The target is a DUF427 domain-containing protein from Hyphomicrobiales. The site considered here spans several strands and their neighbouring loops, mixing aromatic side chains with charged ones.

Target sequence: MPEKPVRIPGPDHPITIEANPARVVVTLAGRVIADSRRALTLREASYPPVQYIPRDDVDMSLLETSLHTTYCPYKGQCSYYSIPFGGEGAVNAAWSYEAPYQSVVAIKDHLAFYPDRVDRIAQD

The binder is a 124-residue nanobody, which starts as: QVQLVESGGGLVQTGDSLRLSCAASGRTLGLYDIGWFRQAPGKERELVAAISEFGDRTYYADFAKGRFTISRDNAKNMLYLRMSSLKPEDTAVYYCAALSAPGFILLEEYFLYWGQGTQVTVSS

This is the structural model for those sequences.
């Protein structure tokens, strides 16, 4: 039996995804984790915007897959990555929806980062 | 697949303190942001407090600030709510719930896993 709710974004819970023309750079301990001019800005209800960075613009060699998963009723199952050289503060520092629901399919093959588990997510 | 069981509720007097516990099984709590909700008779369920997976972020509803403390012990797979200066309006069923999506998004629909609840009754 399905135990996981599925929801479609709407006026009560809007989700928008737009191209971000700025350069987005993620750094930790002086190292560049991601550097992209192709990020997507996801806006969800009244929450702060989230930058989704194409996987190809992330230095995946610095990341380690995690067994941790979560679920969003609007986006689907979420996978996580840690940044090992960042220690405990960078455990599960990034997430990705590997099979996103149709309403957010654009973020497939993108990673997002917790601002408080990296040193900086800069835009210019 | 995480199962949550609350305990520690009961009948207390105005001004008393009480500690609620939430035991997790099936999966480690250290994988989840977790919170306490309450539902008084005839009222909608409301968020009381939440704590991030590493304990580095907390949230308290206005009615809980200064009186309630949320904490977690990931080694024991436990979540706690210490309630002090209890008032009759704190009378409710208290639920432990695990957040199912990244970003510390504290909307009820993002809490996927719920306990069965524990009754707290505060007499005048």
């Amino acid at each position: 039996m399905p135990e996981k709710p599925v929801r479609i974004p709407g006026p009560d819970h809007p989700i928008t995804i737009e191209a971000n023309p700025a350069r987005v750079v993620v750094t930790l301990a002086g190292r560049v984790i991601a550097d992209s001019r192709r990020a997507l800005t996801l806006r969800e209800a009244s929450y702060p915007p989230v930058q989704y960075i194409p996987r190809d613009d992330v230095d995946m060699s610095l990341l380690e897959t995690s067994l941790h998963t979560t679920y969003c009723p609007y986006k689907g199952q979420c996978s996580y990555y840690s940044i090992p050289f960042g220690g405990e503060g960078a455990v599960n520092a990034a997430w990705s929806y590997e099979a996103p629901y149709q309403s957010v399919v654009a973020i497939k093959d993108h990673l997002a980062f917790y601002p408080d588990r990296v040193d900086r997510i800069a835009q210019d | 697949q995480v199962q949550l069981v609350e305990s520690g509720g009961g009948l207390v007097q105005t001004g008393d303190s009480l500690r609620l516990s939430c035991a997790a099984s099936g999966r480690t709590l250290g994988l989840y942001d977790i919170g306490w909700f309450r539902q008084a008779p005839g009222k909608e369920r409301e968020l009381v407090a939440a704590i991030s997976e590493f304990g580095d972020r907390t949230y308290y509803a206005d009615f809980a600030k200064g009186r309630f403390t949320i904490s977690r012990d990931n080694a024991k797979n436990m979540l706690y709510l210490r309630m002090s200066s209890l008032k009759p309006e704190d009378t409710a069923v208290y639920y432990c719930a695990a957040l199912s999506a990244p970003g510390f998004i504290l909307l009820e629909e993002y809490f996927l896993y719920w306990g069965q609840g524990t009754q707290v009754t505060v007499s005048s």

Every structure and binding outcome below is computed, and none is measured. Residues are numbered sequentially along each chain, not by an antibody scheme, and CDR1, CDR2 and CDR3 are the nanobody's binding loops. Each mutant is built from and compared with the parent, meaning the best design so far. The first parent is the starting nanobody, which has no reliably predicted position on the target.

Could p.Ile105Gly boost binding to the target?

Prediction: No, it likely reduces binding. The mutation strips a branched, hydrophobic side chain from CDR3 and frees the backbone to move. Neither parent nor mutant docks convincingly, so contacts cannot explain the decline. The starting design remains the parent.

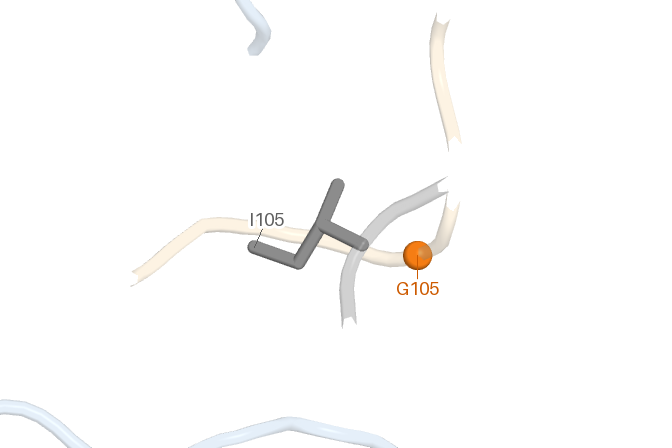
Close-up of p.Ile105Gly with the old binder laid onto the new pose, the old side chain gray and the new orange; target residues, blue elsewhere, are too distant to appear. Each close-up shows one of several predicted models, with close polar atoms joined by dashes; the text goes by what most predictions agree on, which may be fewer bonds.

How does p.Arg57Gln change affinity for the target?

Prediction: It probably lowers it. Glutamine keeps a long polar side chain in CDR2 but removes the positive charge. The binder's placement is still uncertain, which leaves the cause open, and the mutant is set aside.

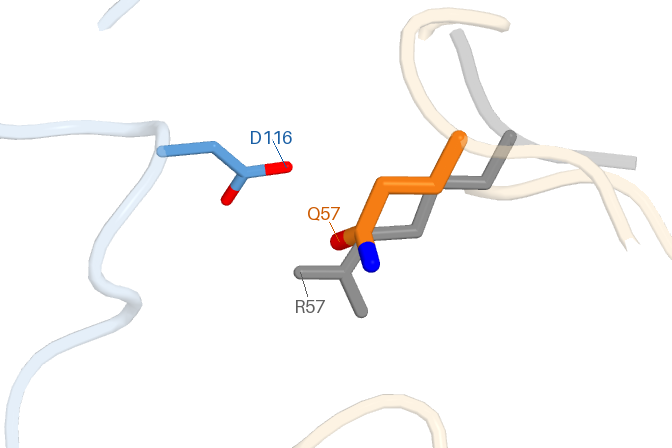
The p.Arg57Gln mutation beside target Asp116.

Does p.Glu53Ser/p.Asp56Ser/p.Arg57Gln/p.Ala101Val weaken or strengthen association with the target?

Prediction: It strengthens it greatly, and a well-defined complex emerges. In CDR2, Ser53 hydrogen-bonds to target Arg117 and Ser56 to target Asp116, which binder Gln57 only grazes. In CDR3, Val101 rests against target Cys72. Removing acidic side chains may relieve repulsion from target Asp116, while valine adds hydrophobic surface, but no single mutation can take the credit. All four carry forward in the new parent.

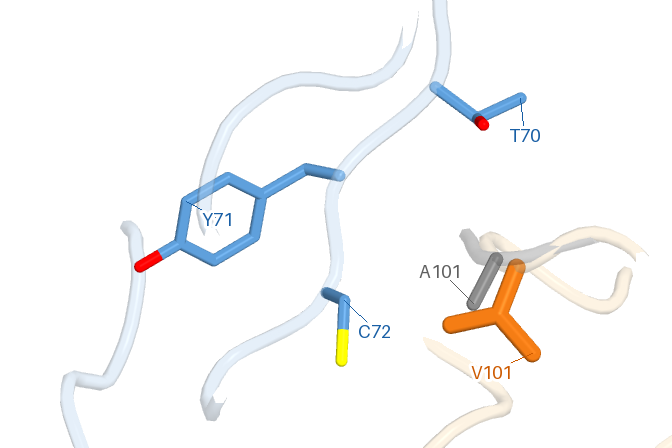
The p.Ala101Val mutation with target Thr70, Tyr71 and Cys72.

Could p.Pro102Phe/p.Phe104Leu/p.Leu107Thr tighten the binder's hold?

Prediction: No, it likely loosens it sharply, leaving no clear binding mode. In the parent's CDR3, Pro102 nestles among target Cys78, Tyr80, Trp95, Tyr97 and Tyr114. Binder Leu107 leans on target Tyr47, and binder Phe104 brushes it. A compact proline suits such aromatic surroundings, and phenylalanine may be too large, although the other mutations could contribute. The parent stays.

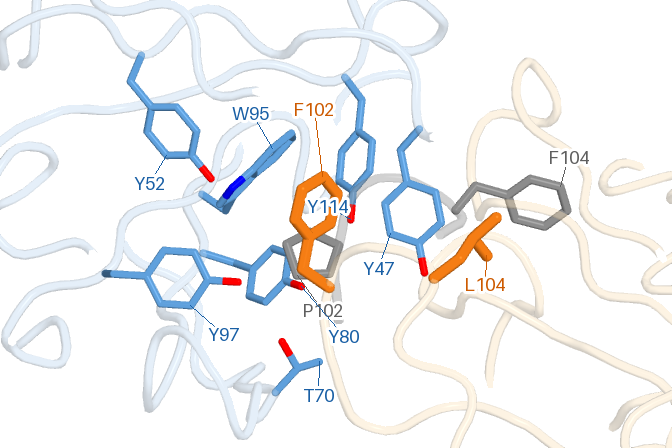
Mutations p.Pro102Phe/p.Phe104Leu with target residues including Tyr47, Tyr80, Trp95 and Tyr114.

What does p.Leu31Asp/p.Ser53Tyr/p.Leu106Asn/p.Glu109Arg do to affinity?

Prediction: It probably lowers it a great deal, and the mutant cannot be placed reliably. The parent's Glu109 forms a salt bridge with target Arg7 and hydrogen-bonds to target His13 and Tyr74, so arginine here could set like charges against each other. The other mutations alter residues that engage target His68, Arg117 and Tyr47, and may share the blame. None is kept.

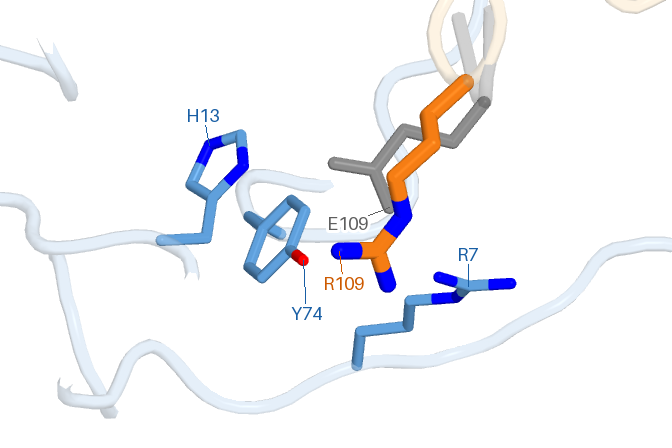
The p.Glu109Arg mutation, laid onto the parent's pose, with target Arg7, His13 and Tyr74.

Is association weaker or stronger with p.Asp33His/p.Gly103Thr/p.Leu107Gln/p.Tyr110Asp?

Prediction: Much weaker, with no settled docking. The parent's Tyr110 hydrogen-bonds to target His13 and Glu44 and lies against target Cys72, Pro73 and Tyr74. Aspartate would give up that ring and bring negative charge near target Glu44. Threonine might also distort the binder's backbone at Gly103, which bonds to target Tyr114. The parent is retained.

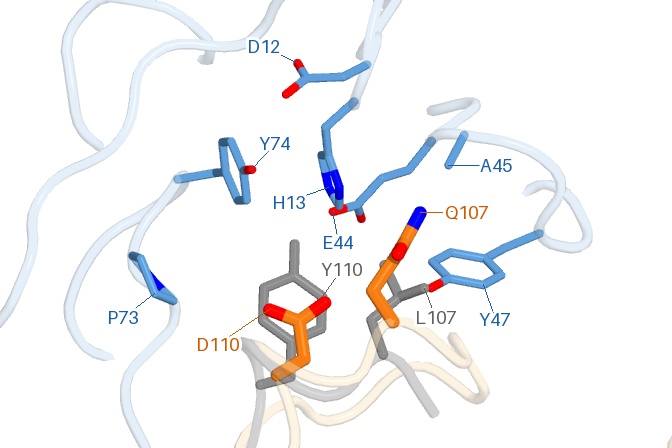
Mutations p.Leu107Gln/p.Tyr110Asp near target His13, Glu44, Tyr47, Pro73 and Tyr74.

Could p.Leu31Ile/p.Tyr32Phe/p.Ser100Asp/p.Glu109Pro improve binding?

Prediction: No, binding likely falls steeply, and the complex becomes uncertain. In the parent, Leu31 and Tyr32 of CDR1 touch target His68, while Ser100 of CDR3 hydrogen-bonds with target Thr70 and the backbone of target Tyr71. The CDR1 changes are conservative, so suspicion falls more on the new charge at 100 and on Pro109, which cannot form a salt bridge with target Arg7. The mutant is dropped.

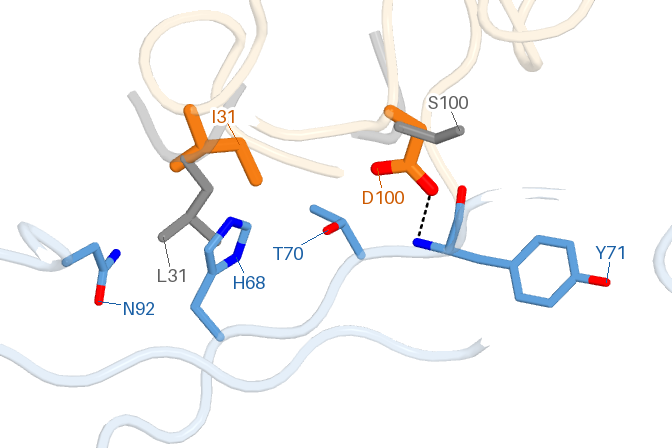
Mutations p.Leu31Ile/p.Ser100Asp with target His68, Thr70, Tyr71 and Asn92.

How does p.Ile34Val/p.Ile105Leu/p.Leu112Gly affect affinity?

Prediction: It probably leaves it about unchanged. Binder position 34 makes no lasting contact either way, and Leu105 sits against target Tyr47 as isoleucine does. Glycine at 112 gives up packing against target Tyr71, while the backbone of binder Leu107 gains a hydrogen bond to target Tyr47. The loss and gain may cancel, and the parent is unchanged.

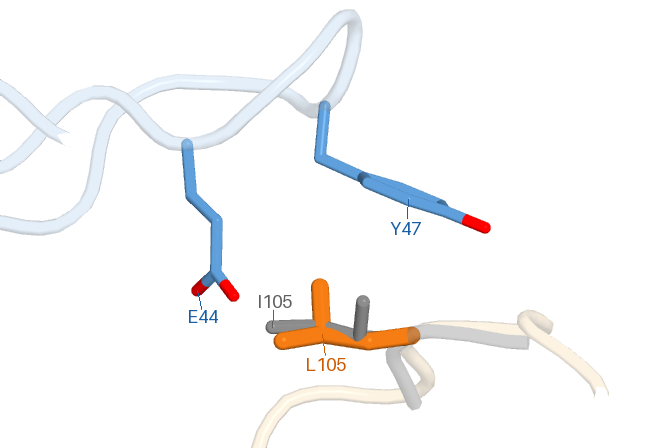
The p.Ile105Leu mutation with target Glu44 and Tyr47.

Does p.Tyr110Leu weaken or strengthen the association?

Prediction: It strengthens it. Leucine keeps the packing against target His13, Pro73 and Tyr74, but loses tyrosine's hydrogen bonds and its contact with target Glu44 and Cys72. Binder Glu109 also loses its salt bridge to target Arg7. These losses do not explain the gain, though they suggest that hydrophobic contact can suffice at 110. This mutant becomes the parent.

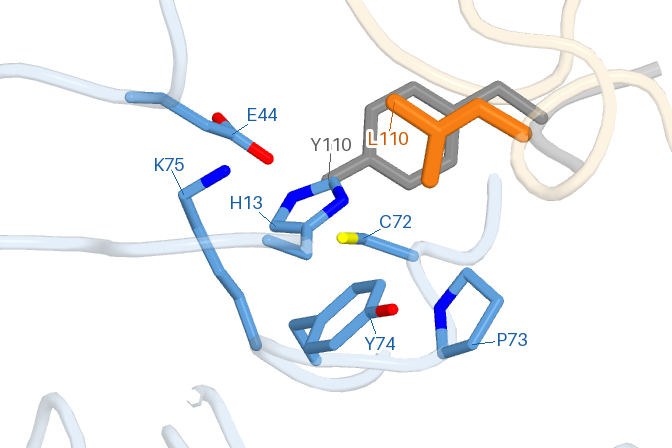
The p.Tyr110Leu mutation among target His13, Glu44, Cys72, Pro73, Tyr74 and Lys75.

Could p.Ser56Tyr/p.Phe104Val/p.Ile105Tyr/p.Leu107Arg boost binding?

Prediction: No, it likely reduces binding severely, and no dependable pose remains. The parent's Phe104, Ile105 and Leu107 all border target Tyr47, and its Ser56 hydrogen-bonds to target Asp116. Reshaping that hydrophobic cluster and adding a charge may spoil the fit, as may a bulky ring in CDR2. The parent stands.

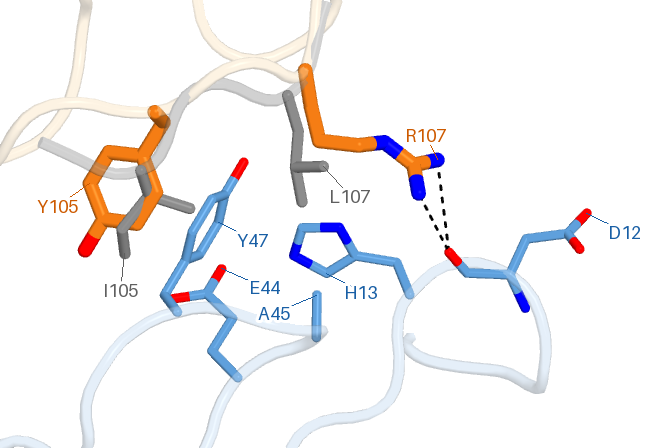
Mutations p.Ile105Tyr/p.Leu107Arg with target Asp12, His13, Glu44, Ala45 and Tyr47.

How does p.Leu106Glu change affinity?

Prediction: It probably lowers it drastically, leaving the binder's position unresolved. The parent's Leu106 hydrogen-bonds to target Tyr47 through its backbone, which glutamate could also do in principle, so that contact alone is no explanation. Perhaps leucine helps CDR3 hold its shape in a way that a charged side chain cannot. Leu106 stays.

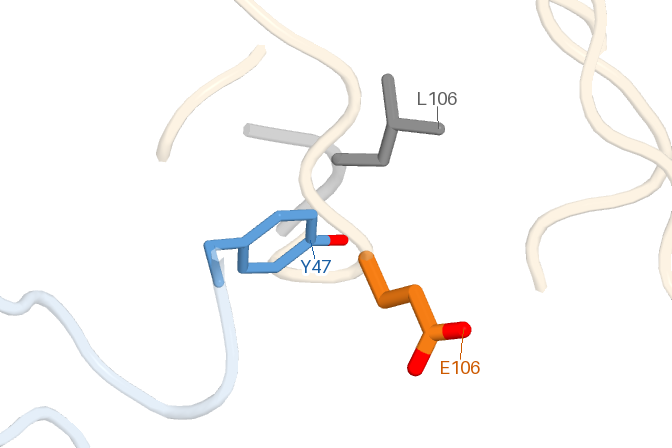
The p.Leu106Glu mutation, overlaid on the parent's pose, beside target Tyr47.

Does p.Ile105Gly weaken or strengthen association in the current parent?

Prediction: It weakens it greatly. Isoleucine presses against target Tyr47, which glycine hardly reaches. Farther away, binder Ser100 loses its hydrogen bonds to target Tyr71, and binder Leu31 its packing with target His68, hinting that the loops shift. A new backbone bond from binder Leu107 to target Tyr47 and a restored salt bridge to target Arg7 apparently cannot compensate. The parent keeps Ile105.

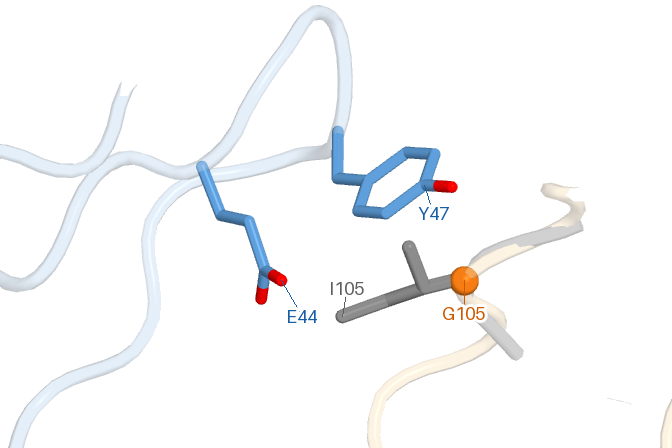
The p.Ile105Gly mutation with target Glu44 and Tyr47.

Could p.Ser100Asn increase binding?

Prediction: No, it likely reduces it. Asparagine preserves the backbone pairing with target Tyr71 but loses serine's side-chain bond to that residue, and it touches target Thr70 without hydrogen-bonding. Binder Leu110 and Leu112 also lose their packing with target His13 and Tyr71, respectively, although binder Pro102 gains contact with target Tyr97. The larger side chain seems to fit this parent less well, and it is not adopted.

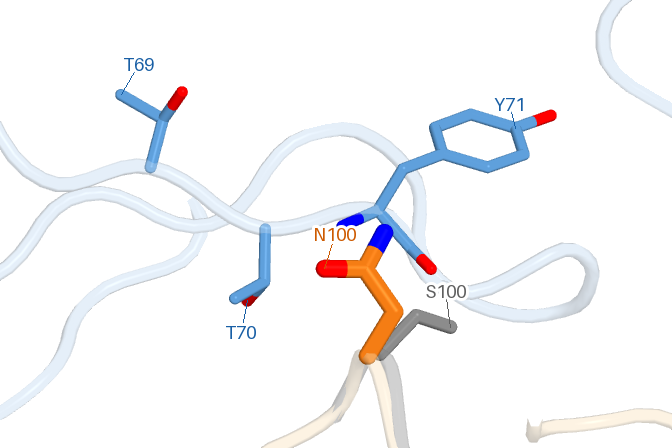
The p.Ser100Asn mutation alongside target Thr69, Thr70 and Tyr71.

What happens to affinity with p.Ser100Asn/p.Ile105Gly/p.Leu110Tyr?

Prediction: It probably drops a long way. Binder Tyr110 recovers its hydrogen bonds to target His13 and Glu44, and the salt bridge to target Arg7 returns. However, binder Asn100 lacks the backbone pairing with target Tyr71, and binder Gly105 only skims target Tyr47. Those losses may outweigh the gains, and the parent remains as it is.

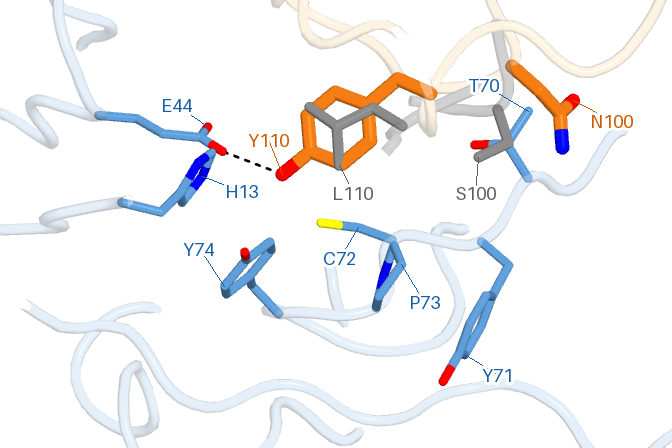
Mutations p.Ser100Asn/p.Leu110Tyr with target His13, Glu44 and Thr70 through Tyr74.

Does p.Glu109Asn loosen or tighten the association?

Prediction: It loosens it. The parent's Glu109 hydrogen-bonds to target His13, whereas the shorter, neutral asparagine bonds to target Tyr74. That exchange says little by itself, but a negative charge near target Arg7 may help even when no salt bridge forms. Glu109 is kept.

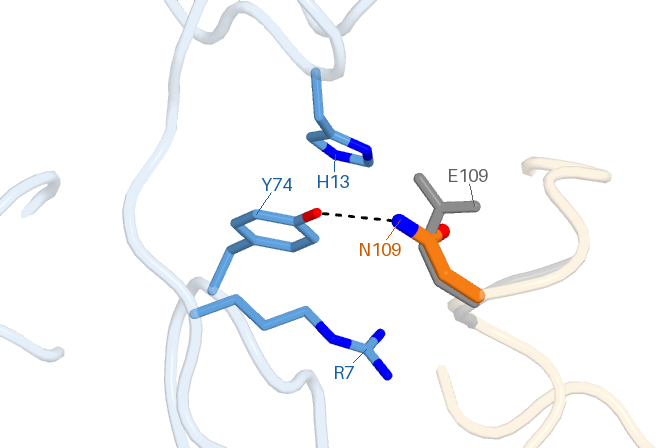
The p.Glu109Asn mutation with target Arg7, His13 and Tyr74.

Could p.Ser100Asn/p.Leu110Tyr/p.Leu112Gly boost binding?

Prediction: Yes, it likely does. Binder Tyr110 again hydrogen-bonds to target His13 and Glu44, and this time binder Asn100 holds the backbone pairing with target Tyr71, though glycine at 112 gives up contact there. Binder Gly103 gains a backbone bond to target Tyr114, while binder Pro102 trades that tyrosine for target Tyr97.

Compared with p.Ser100Asn/p.Ile105Gly/p.Leu110Tyr, this mutant keeps Ile105 and places its new glycine at 112, so the location of flexibility in CDR3 may matter. All three mutations pass into the new parent.

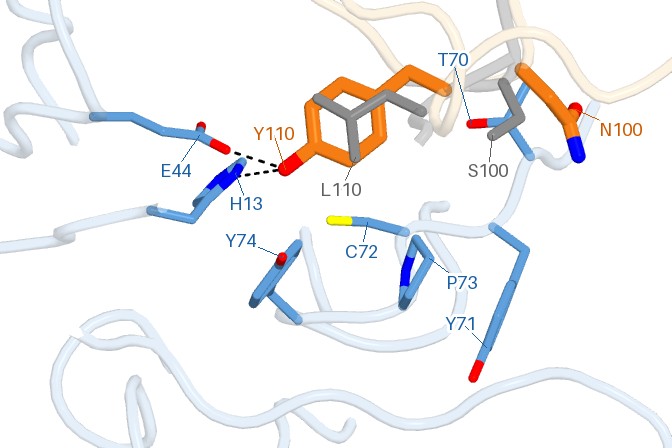
Mutations p.Ser100Asn/p.Leu110Tyr amid target His13, Glu44, Thr70, Tyr71, Cys72, Pro73 and Tyr74.

How does p.Gly30Ser/p.Asp33Pro/p.Ile34Val/p.Ile105Gly change affinity?

Prediction: It probably raises it. The mutated residues touch little: Ser30 and Pro33 graze target Arg117, Val34 has no stable contact, and Gly105 again loses most of the contact with target Tyr47. Around them, binder Leu31 and Tyr32 stop packing against target His68, and the Leu31 backbone bonds to target Arg117. Binder Ser52 and Ser53 take over from Ser56 in hydrogen-bonding to target Asp116.

A reshaped CDR1 may offset or remove the earlier cost of Gly105, though the individual effects cannot be separated. All four mutations are kept.

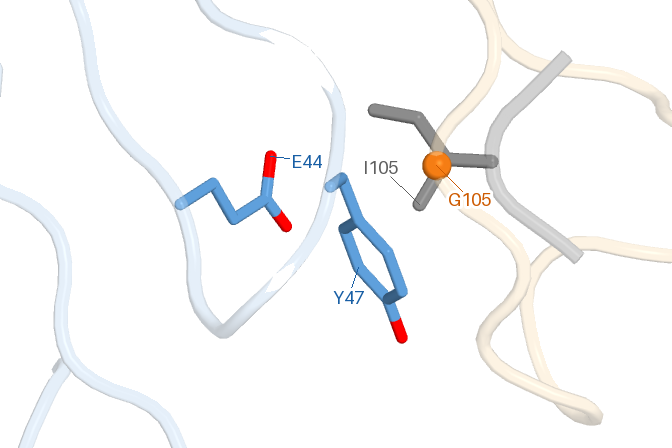
The p.Ile105Gly mutation near target Glu44 and Tyr47.

This last mutant is the best design overall, with a confidently modelled interface and far better predicted binding than the start. Its sequence is: QVQLVESGGGLVQTGDSLRLSCAASGRTLSLYPVGWFRQAPGKERELVAAISSFGSQTYYADFAKGRFTISRDNAKNMLYLRMSSLKPEDTAVYYCAALNVPGFGLLEEYFGYWGQGTQVTVSS

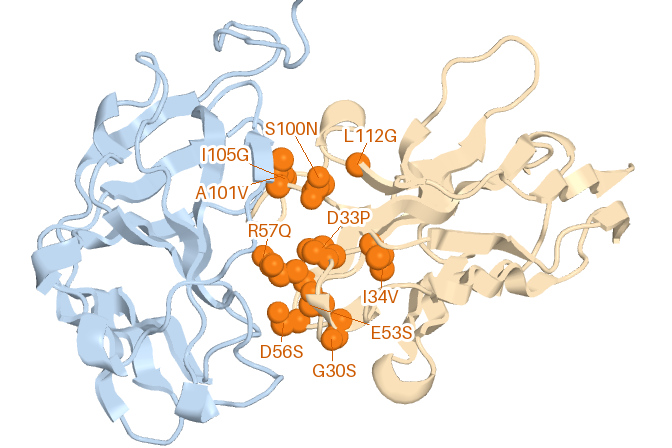
The whole final complex, with the target pale blue, the binder pale orange and side chains that differ from the start as orange spheres.

So what does this target want from a binder? The predictions favor a CDR3 that brings hydrophobic side chains to its aromatic surface. Binder Val101 meets target Cys72, and the compact Pro102 sits among target Cys78, Tyr80, Trp95 and Tyr97. Binder Phe104 and Leu107 cover target Pro48 and His13. Binder position 110 accepts leucine or tyrosine against target Pro73 and Tyr74, and position 109 does best with an acidic side chain facing target Arg7.

Around target Asp116 and Arg117, they favor small, neutral hydrogen-bonding residues in CDR2, here serines at 52, 53 and 56. Binder Phe54 adds packing, and the backbone of binder Leu31 adds a hydrogen bond.

The predictions argue against glutamate at binder position 106 and against losing the acid at 109. Bulky rings at 53, 56 or 102 and new charges at 100, 107 or 110 also look risky, though these appear only in combined mutants. Finally, context matters: Asn100 and Gly105 each lower predicted binding alone, yet both belong to the best design, so they should be judged together with the loop changes that accompany them.